Researcher: The target is a MarR family transcriptional regulator from Pseudomonadota.

Target sequence: MTDEPDQSIEVIAKDLTTAISRVLRRLRTEANPTELALSQMGVLSRLEQSGPLNTADLARAELMKPQSMGVILGSLEREGLVERQPHPTDRRQILFALTEAGAAVRTKHRAMKRDWLVGALAKLDPAQREALVAAIPVIRQVGDS

Starting minibinder sequence: SNLTIEEKKQTLKALFAASVPEKRKTGAKNGFSPEETEEIIKHQGEKLESMTDKEYQNLWFIL

A model of the two together, with the target as the first chain:
């Protein structure tokens, strides 16, 4: 193999990409059955991770236009999952923060994803499970390269 | 689990990298140019790389 990738390596790359993508797709669909639910969960997840944010920063983080983010935030506010807070030093800014109910939705979402994955892994035989456990650090290293 | 902080950081960075194709799709769907989308992704990656150990621990806890 001079200037071309090893065919074995190219096959591994394609198979790994497909396999990882399928697992990620199942996690997404098991917990978020609709496109709107995905956008709402993304906003809740971002607020959980980062704390209170204004509309512009949320829109940028979620790769949305500010007007579209405003619609999602309005919906989440009506559902009681986010609330407005005044910005501590700039009274022209309004921050959105996760409510206790919003945090509970996030906890349930994580539990649903975990339960599906645990159930899927439990269906593996011991040899398959051992192989997967050994692969995790390798997959992690590849992702970091 | 007995992951070290360094192993947790590596995992979180790998999850970010794995999310990039979906971020590109989302940007395109929502009318962002490829250039705009790549700049946002780059900024997010730089922020992740600059996080403290405490921030990584907090991110790991809520995943």
């Amino acid at each position: 193999m001079t200037d071309e990738p090893d065919q074995s390596i190219e096959v591994i790359a394609k198979d790994l990409t497909t396999a990882i993508s399928r697992v990620l797709r199942r996690l997404r669909t098991e917990a978020n059955p609709t496109e709107l639910a995905l956008s709402q969960m993304g906003v809740l997840s971002r607020l959980e991770q980062s704390g209170p944010l204004n509309t512009a920063d949320l829109a940028r983080a979620e790769l949305m236009k500010p007007q579209s983010m405003g619609v999602i935030l309005g919906s989440l506010e009506r559902e009681g999952l986010v609330e407005r807070q005044p910005h501590p030093t700039d009274r022209r800014q309004i921050l959105f923060a996760l409510t206790e109910a919003g945090a509970a939705v996030r906890t349930k979402h994580r539990a649903m994803k975990r339960d599906w994955l645990v159930g899927a892994l439990a269906k593996l035989d011991p040899a398959q499970r051992e192989a997967l456990v050994a692969a995790i650090p390798v997959i992690r290293q590849v992702g970091d390269s | 689990s007995n992951l070290t902080i360094e192993e947790k950081k590596q995992t979180l960075k790998a999850l970010f990298a794995a999310s990039v194709p979906e971020k590109r799709k989302t940007g395109a769907k929502n009318g962002f140019s490829p250039e705009e989308t790549e700049e946002i992704i780059k900024h997010q990656g730089e922020k992740l790389e600059s996080m403290t150990d405490k921030e990584y621990q907090n991110l790991w806890f809520i995943l």

Modeller: All structures and binding effects here are computational predictions, not measurements.

Researcher: Suppose F32D is introduced into the binder. What happens to its binding?

Modeller: It is predicted to weaken greatly. Phe32, in a binder loop, rests against the target's Leu63, Met64 and Lys65. With aspartate there is no reliable pose, plausibly because a small, charged side chain cannot cover that largely hydrophobic patch. The starting design remains the parent.

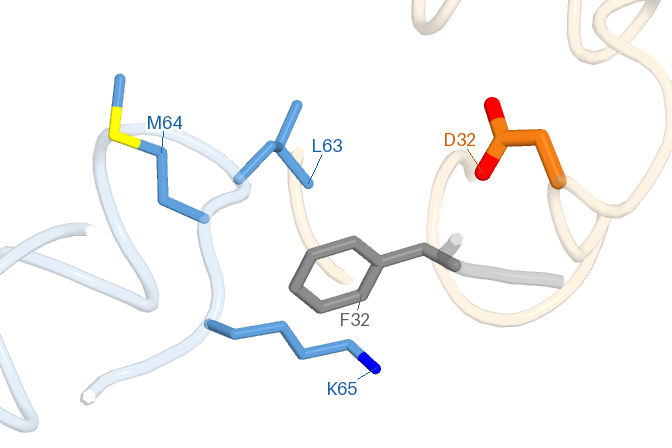
F32D laid onto the parent's pose near target Leu63, Met64 and Lys65, with the old side chain gray, the new one orange and target residues blue. Here and below, any dashes link polar atoms that lie close in one sampled model; a bond that most other predictions lack is treated as absent in the text.

Researcher: Does E7W make the association less stable?

Modeller: Yes, it is modelled as less stable. Glu7, on the binder's first helix, only grazes target Arg140, and the tryptophan candidate cannot be placed with confidence. So faint a contact does little to explain the loss. Glu7 stays.

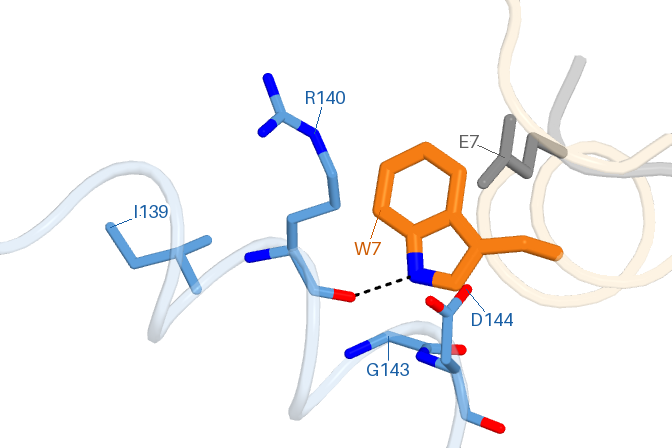
E7W near target Ile139, Arg140, Gly143 and Asp144.

Researcher: So if I introduce A18F, does binding go down?

Modeller: No, predicted binding goes up sharply. Ala18, on the first helix, has no lasting contact with the target, whereas phenylalanine reaches target Ile20 and Ile139. The ring probably buries hydrophobic surface that a methyl group leaves uncovered. This candidate becomes the parent.

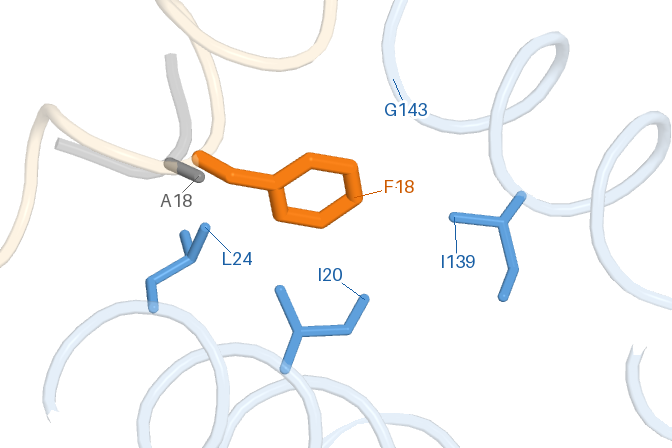
A18F among target Ile20, Leu24, Ile139 and Gly143.

Researcher: Suppose N30M goes into that parent. What happens?

Modeller: Binding is expected to weaken greatly. Asn30, on the first helix, hydrogen-bonds to the backbone of target Leu63. Methionine has no side-chain amide to make that bond, which may be why the candidate has no dependable pose. Asn30 is kept.

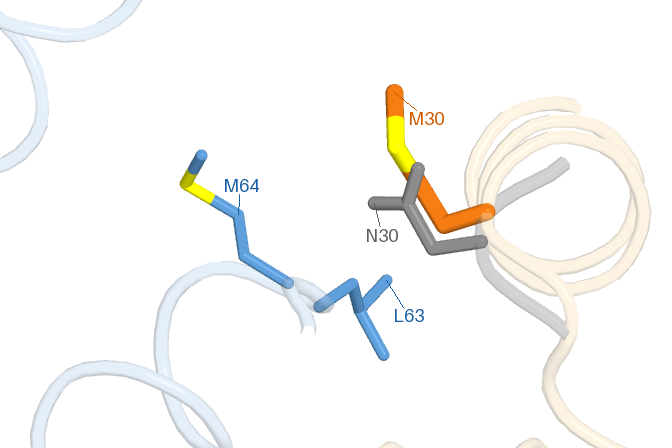
N30M beside target Leu63 and Met64.

Researcher: Does F18L make the complex less stable?

Modeller: Yes, much less stable in the prediction. Leucine still meets target Ile20 but loses Ile139, and a contact gained between binder Thr26 and target Leu63 does not compensate. Being hydrophobic seems insufficient without the ring's size and shape, so the parent keeps Phe18.

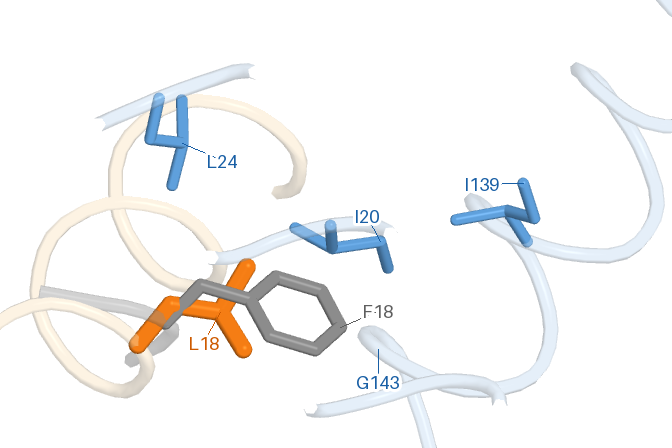
F18L among target Ile20, Leu24, Ile139 and Gly143.

Researcher: If I introduce K25E, does binding go down?

Modeller: No, it is predicted to go up. The binder's Lys25, on the first helix, has no steady partner, while glutamate forms a salt bridge with the target's Arg25. Reversing the charge apparently turns an idle position into one that complements a basic surface. K25E is carried forward.

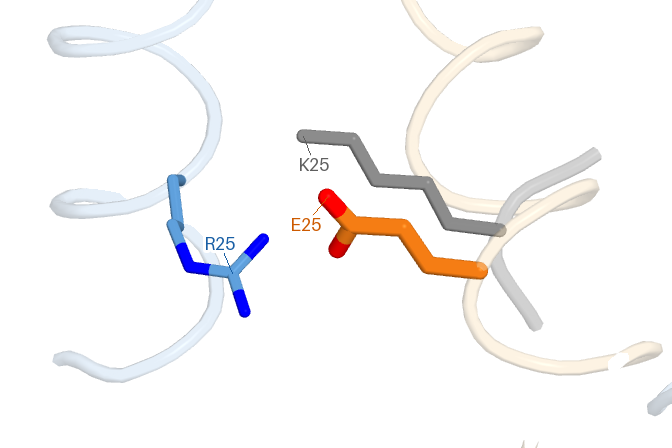
K25E beside target Arg25.

Researcher: Suppose the opposite swap, E22K, is made nearby. What happens to binding?

Modeller: It is predicted to weaken severely. Glu22, on the same helix, forms salt bridges with target Arg25 and Arg28. Lysine still lies against Arg28 but brings like charges together, and binder Glu25 also loses its bridge to Arg25. Repulsion probably unsettles the whole cluster. The parent is unchanged.

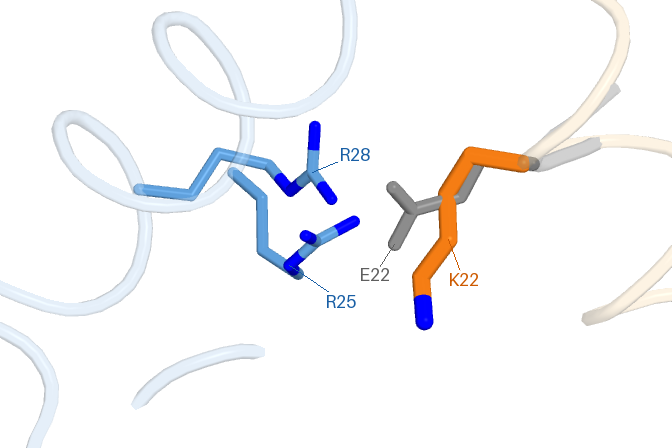
E22K beside target Arg25 and Arg28.

Researcher: Does T26K make the association less stable?

Modeller: No, the modelled association becomes more stable. Thr26, on the first helix, leans on target Leu63. Lysine preserves that contact and also reaches target Glu62, packing against it, forming a salt bridge and hydrogen-bonding to its backbone. A long hydrocarbon stem with a positive tip seems well suited to these adjacent hydrophobic and acidic residues. T26K joins the parent.

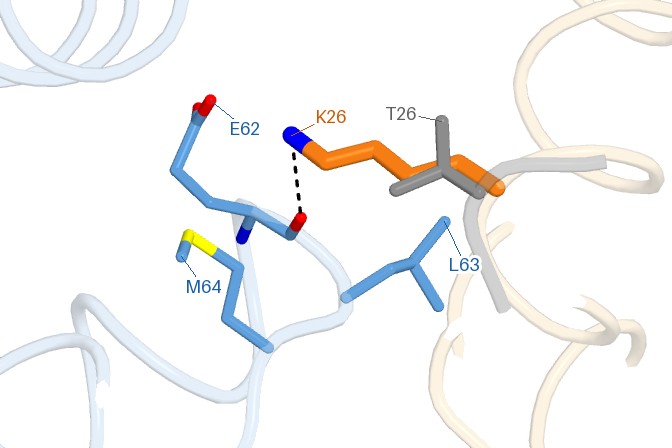
T26K near target Glu62, Leu63 and Met64.

Researcher: So if I introduce G27L, does binding drop?

Modeller: Yes, predicted binding drops steeply. Gly27, on the first helix, just brushes target Leu63, and with leucine no trustworthy pose emerges. There may be no room for a bulky side chain so near the target's loop, though the contacts alone do not establish that. Gly27 stays.

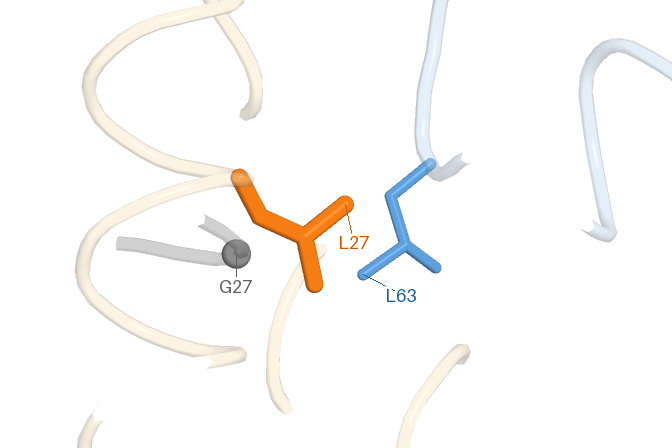
G27L beside target Leu63.

Researcher: Suppose L63I is made at the binder's own C-terminus. What happens?

Modeller: Little change in binding is expected. The binder's Leu63 lies beyond its last helix and only skims target Arg110 and Lys113, while isoleucine skims Arg110 alone. A conservative swap at so peripheral a site probably has little to disturb. The mutation is not carried forward.

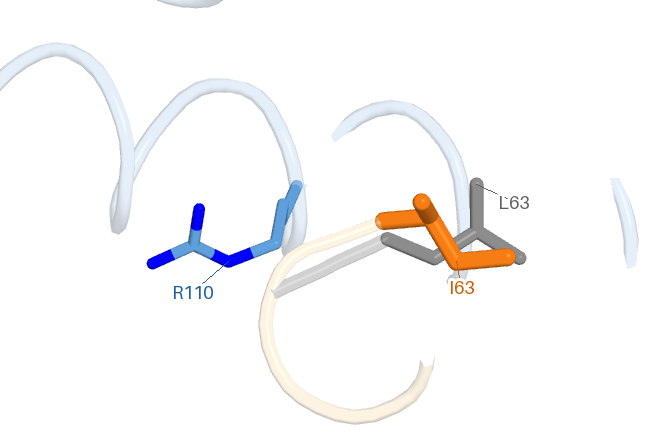
L63I on the binder, near target Arg110.

Researcher: Does F18I destabilize the association?

Modeller: Yes, it is predicted to be less stable. In this parent, binder Phe18 contacts target Thr17 and Ile20, and isoleucine retains only Ile20. Like leucine, it appears to cover less of the site than the aromatic ring does. Phe18 remains.

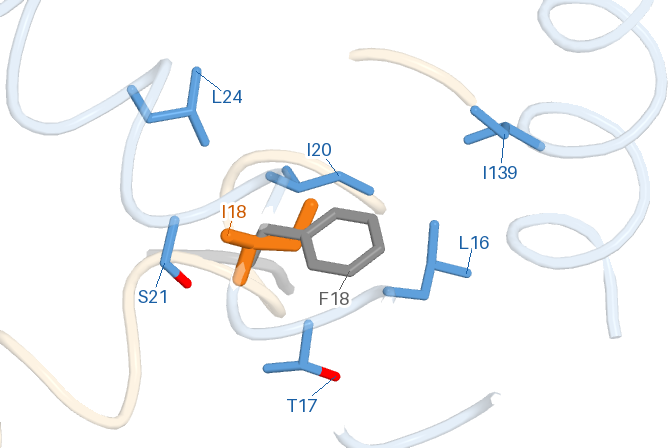
F18I among target Leu16, Thr17, Ile20, Ser21, Leu24 and Ile139.

Researcher: If I introduce E22N, does binding go down?

Modeller: Yes, computed binding falls a long way. Asparagine gives up both salt bridges to target Arg25 and Arg28, and hardly reaches Arg28. Elsewhere, binder Lys26 gains contact with target Met64, and binder Phe18 loses target Thr17. Since a neutral residue also fares badly, Glu22 probably matters for its attraction to the arginines, and it is kept.

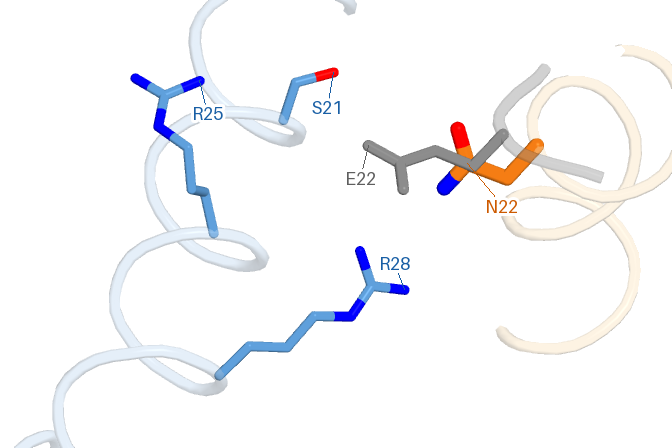
E22N near target Ser21, Arg25 and Arg28.

Researcher: Suppose K13R/L63Q is introduced into the binder. What happens to its binding?

Modeller: It is predicted to improve. Lys13, on the first helix, merely grazes target Gly143, while arginine forms a salt bridge with target Asp144. At the binder's tail, glutamine skims target Arg110 and Lys113 just as leucine does. Binder Phe18 loses its contact with target Thr17. The new bridge is a plausible reason for the gain, but neither mutation appears alone, so neither can take the credit. Both enter the parent.

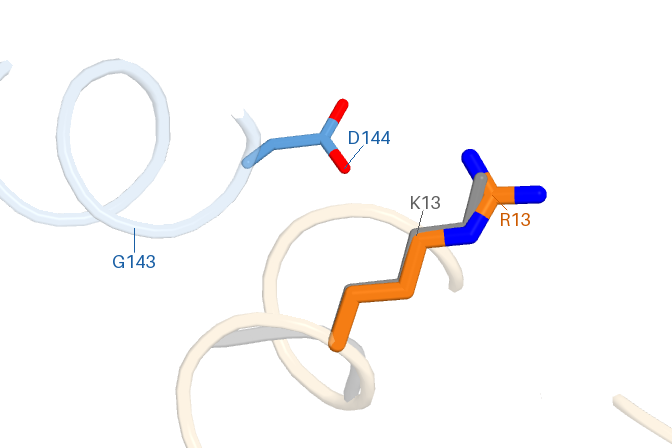
K13R beside target Gly143 and Asp144.

Researcher: Does F18L/I62H make the association less stable?

Modeller: Yes, modelled stability declines. Leucine at binder position 18 keeps target Ile20 and trades Ile139 for Leu24. On the binder's third helix, Ile62 sits against target Glu48 and Gln49 and makes a backbone hydrogen bond to Arg110. Histidine touches and hydrogen-bonds to Glu48 but loses the other two partners. F18L alone is unfavorable in an earlier parent, so it may contribute here, and the histidine's own effect is unclear. Neither is kept.

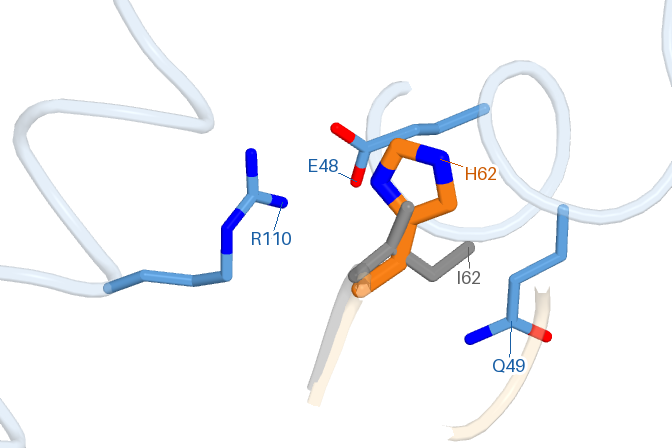
I62H near target Glu48, Gln49 and Arg110.

Researcher: So if I introduce E22P, does binding go down?

Modeller: Yes, it is expected to drop sharply. The candidate has no reliable pose. Proline removes the charge that pairs with target Arg25 and Arg28 and, lacking a backbone amide hydrogen, may also distort the first helix. The parent retains Glu22.

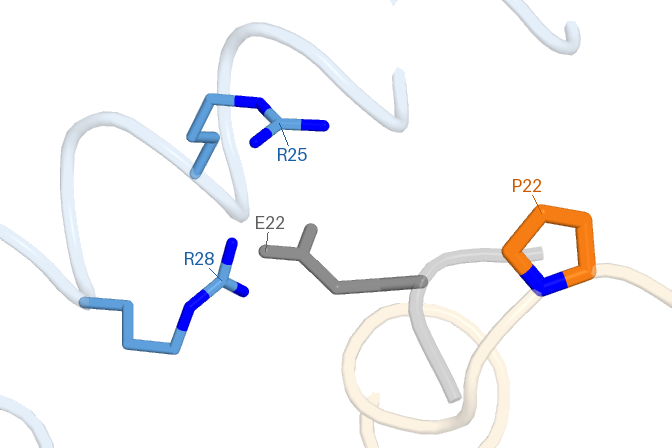
E22P laid onto the parent's pose beside target Arg25 and Arg28.

Researcher: Suppose the binder takes E25Y. What happens?

Modeller: Predicted binding weakens greatly. Glu25's salt bridge to target Arg25 disappears, tyrosine finds no steady partner, and the pose shifts. Binder Glu22 loses its bridge to target Arg25 and its packing against Arg28, and binder Lys29 loses its bridge to target Glu35. Lost charge and added bulk may together push the helix out of register. Glu25 stays.

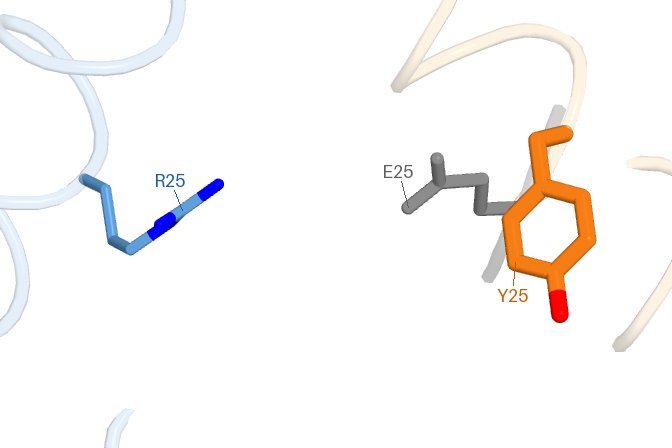
E25Y beside target Arg25.

Researcher: Does Q10Y make the complex less stable?

Modeller: Yes, it is computed to be far less stable. Gln10, on the first helix, lies against target Arg140 and Asp144, and tyrosine keeps only Asp144. Its binder neighbors suffer too: Thr11 loses a hydrogen bond to target Arg140, Arg13 its bridge to Asp144, and Ala14 its contact with Gly143. Binder Phe32 picks up target Lys65, and binder Gln63 gains a backbone hydrogen bond to target Lys113, but these do not compensate. The ring may pry this end of the helix away, and Gln10 is kept.

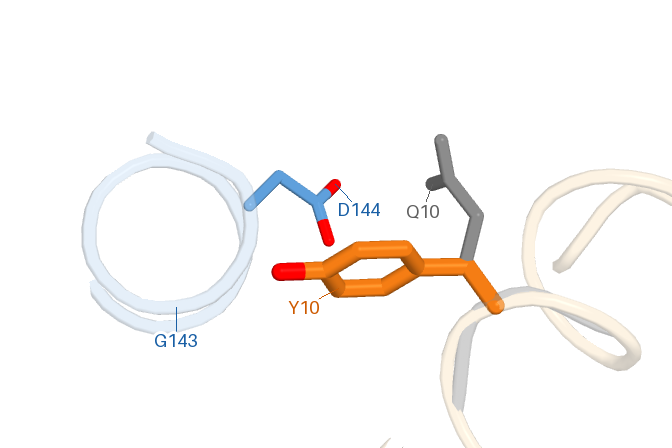
Q10Y near target Gly143 and Asp144, with the parent laid onto the new pose.

Researcher: If I introduce G31D/F32W, does binding go down?

Modeller: Yes, it falls steeply in the prediction. In the binder's loop, Gly31 brushes target Lys65 and Phe32 covers target Leu63 and Met64. With both mutated, the binder cannot be placed confidently. The turn may need glycine's backbone freedom, or tryptophan may be too large, but this candidate cannot separate the two. The parent stands.

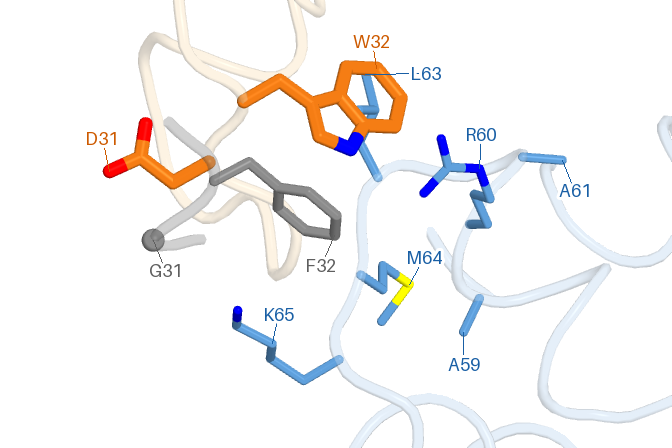
G31D/F32W laid onto the parent's pose near target Arg60, Leu63, Met64 and Lys65.

Researcher: Suppose A14R is introduced. What happens to binding?

Modeller: It is predicted to weaken greatly. Ala14, on the first helix, fits against target Gly143. Arginine hydrogen-bonds to that residue's backbone and both touches and salt-bridges target Asp144. However, binder Gln10 loses target Arg140 and Asp144, and binder Thr11 loses its hydrogen bond to Arg140. The long side chain seems to make its own contacts at its neighbors' expense. Ala14 stays.

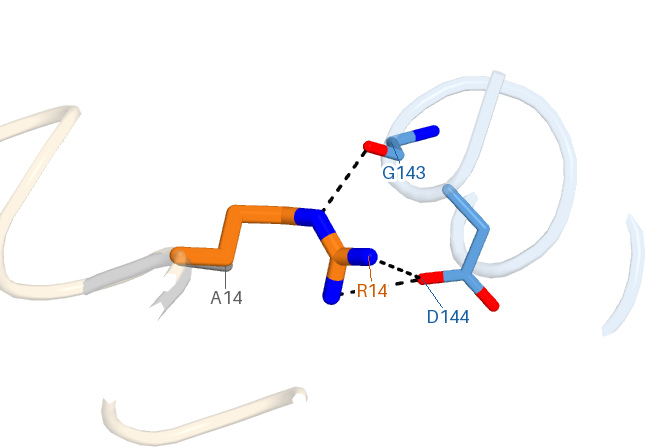
A14R near target Gly143 and Asp144, with the parent laid onto the new pose.

Researcher: Which candidate is best overall?

Modeller: The one carrying K13R/A18F/K25E/T26K/L63Q. It is predicted to bind far better than the starting design, and its interface is modelled with confidence.

Its sequence: SNLTIEEKKQTLRALFAFSVPEKREKGAKNGFSPEETEEIIKHQGEKLESMTDKEYQNLWFIQ

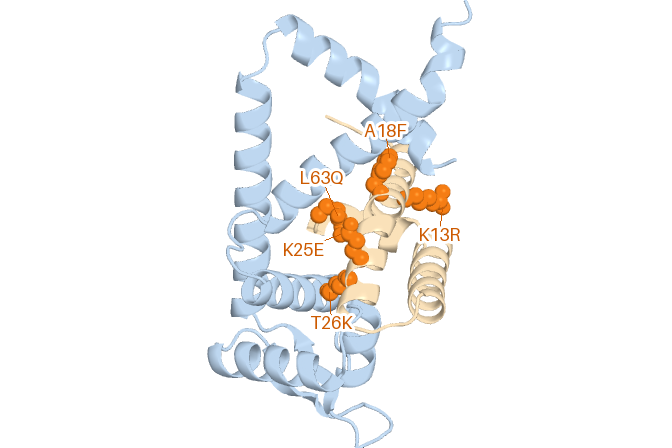
The whole final complex, with the target pale blue, the binder pale orange and the side chains that differ from the start as orange spheres.

Researcher: What does this target want from a binder?

Modeller: The predictions favor a first helix that matches several target patches in turn. Facing target Arg140, Gly143 and Asp144, they favor binder Glu7, Gln10 and a small Ala14, with Thr11 hydrogen-bonding alongside. Arg13 adds a salt bridge there, though its benefit is seen only together with L63Q. Against target Ile20 and Ile139, phenylalanine at binder position 18 is preferred to alanine, leucine or isoleucine. Target Arg25 and Arg28 are best met by glutamates at binder positions 22 and 25.

Around the target's Glu62, Leu63 and Met64, the favored binder has lysine at 26, glycine at 27, a hydrogen-bonding asparagine at 30 and phenylalanine at 32. Its second and third helices add contacts whose individual worth these candidates do not establish.

The predictions argue against removing the negative charge at binder position 22, putting aspartate in place of Phe32, or adding bulk at 7, 10, 14 or 27. They favor new contacts that leave the neighboring network largely intact.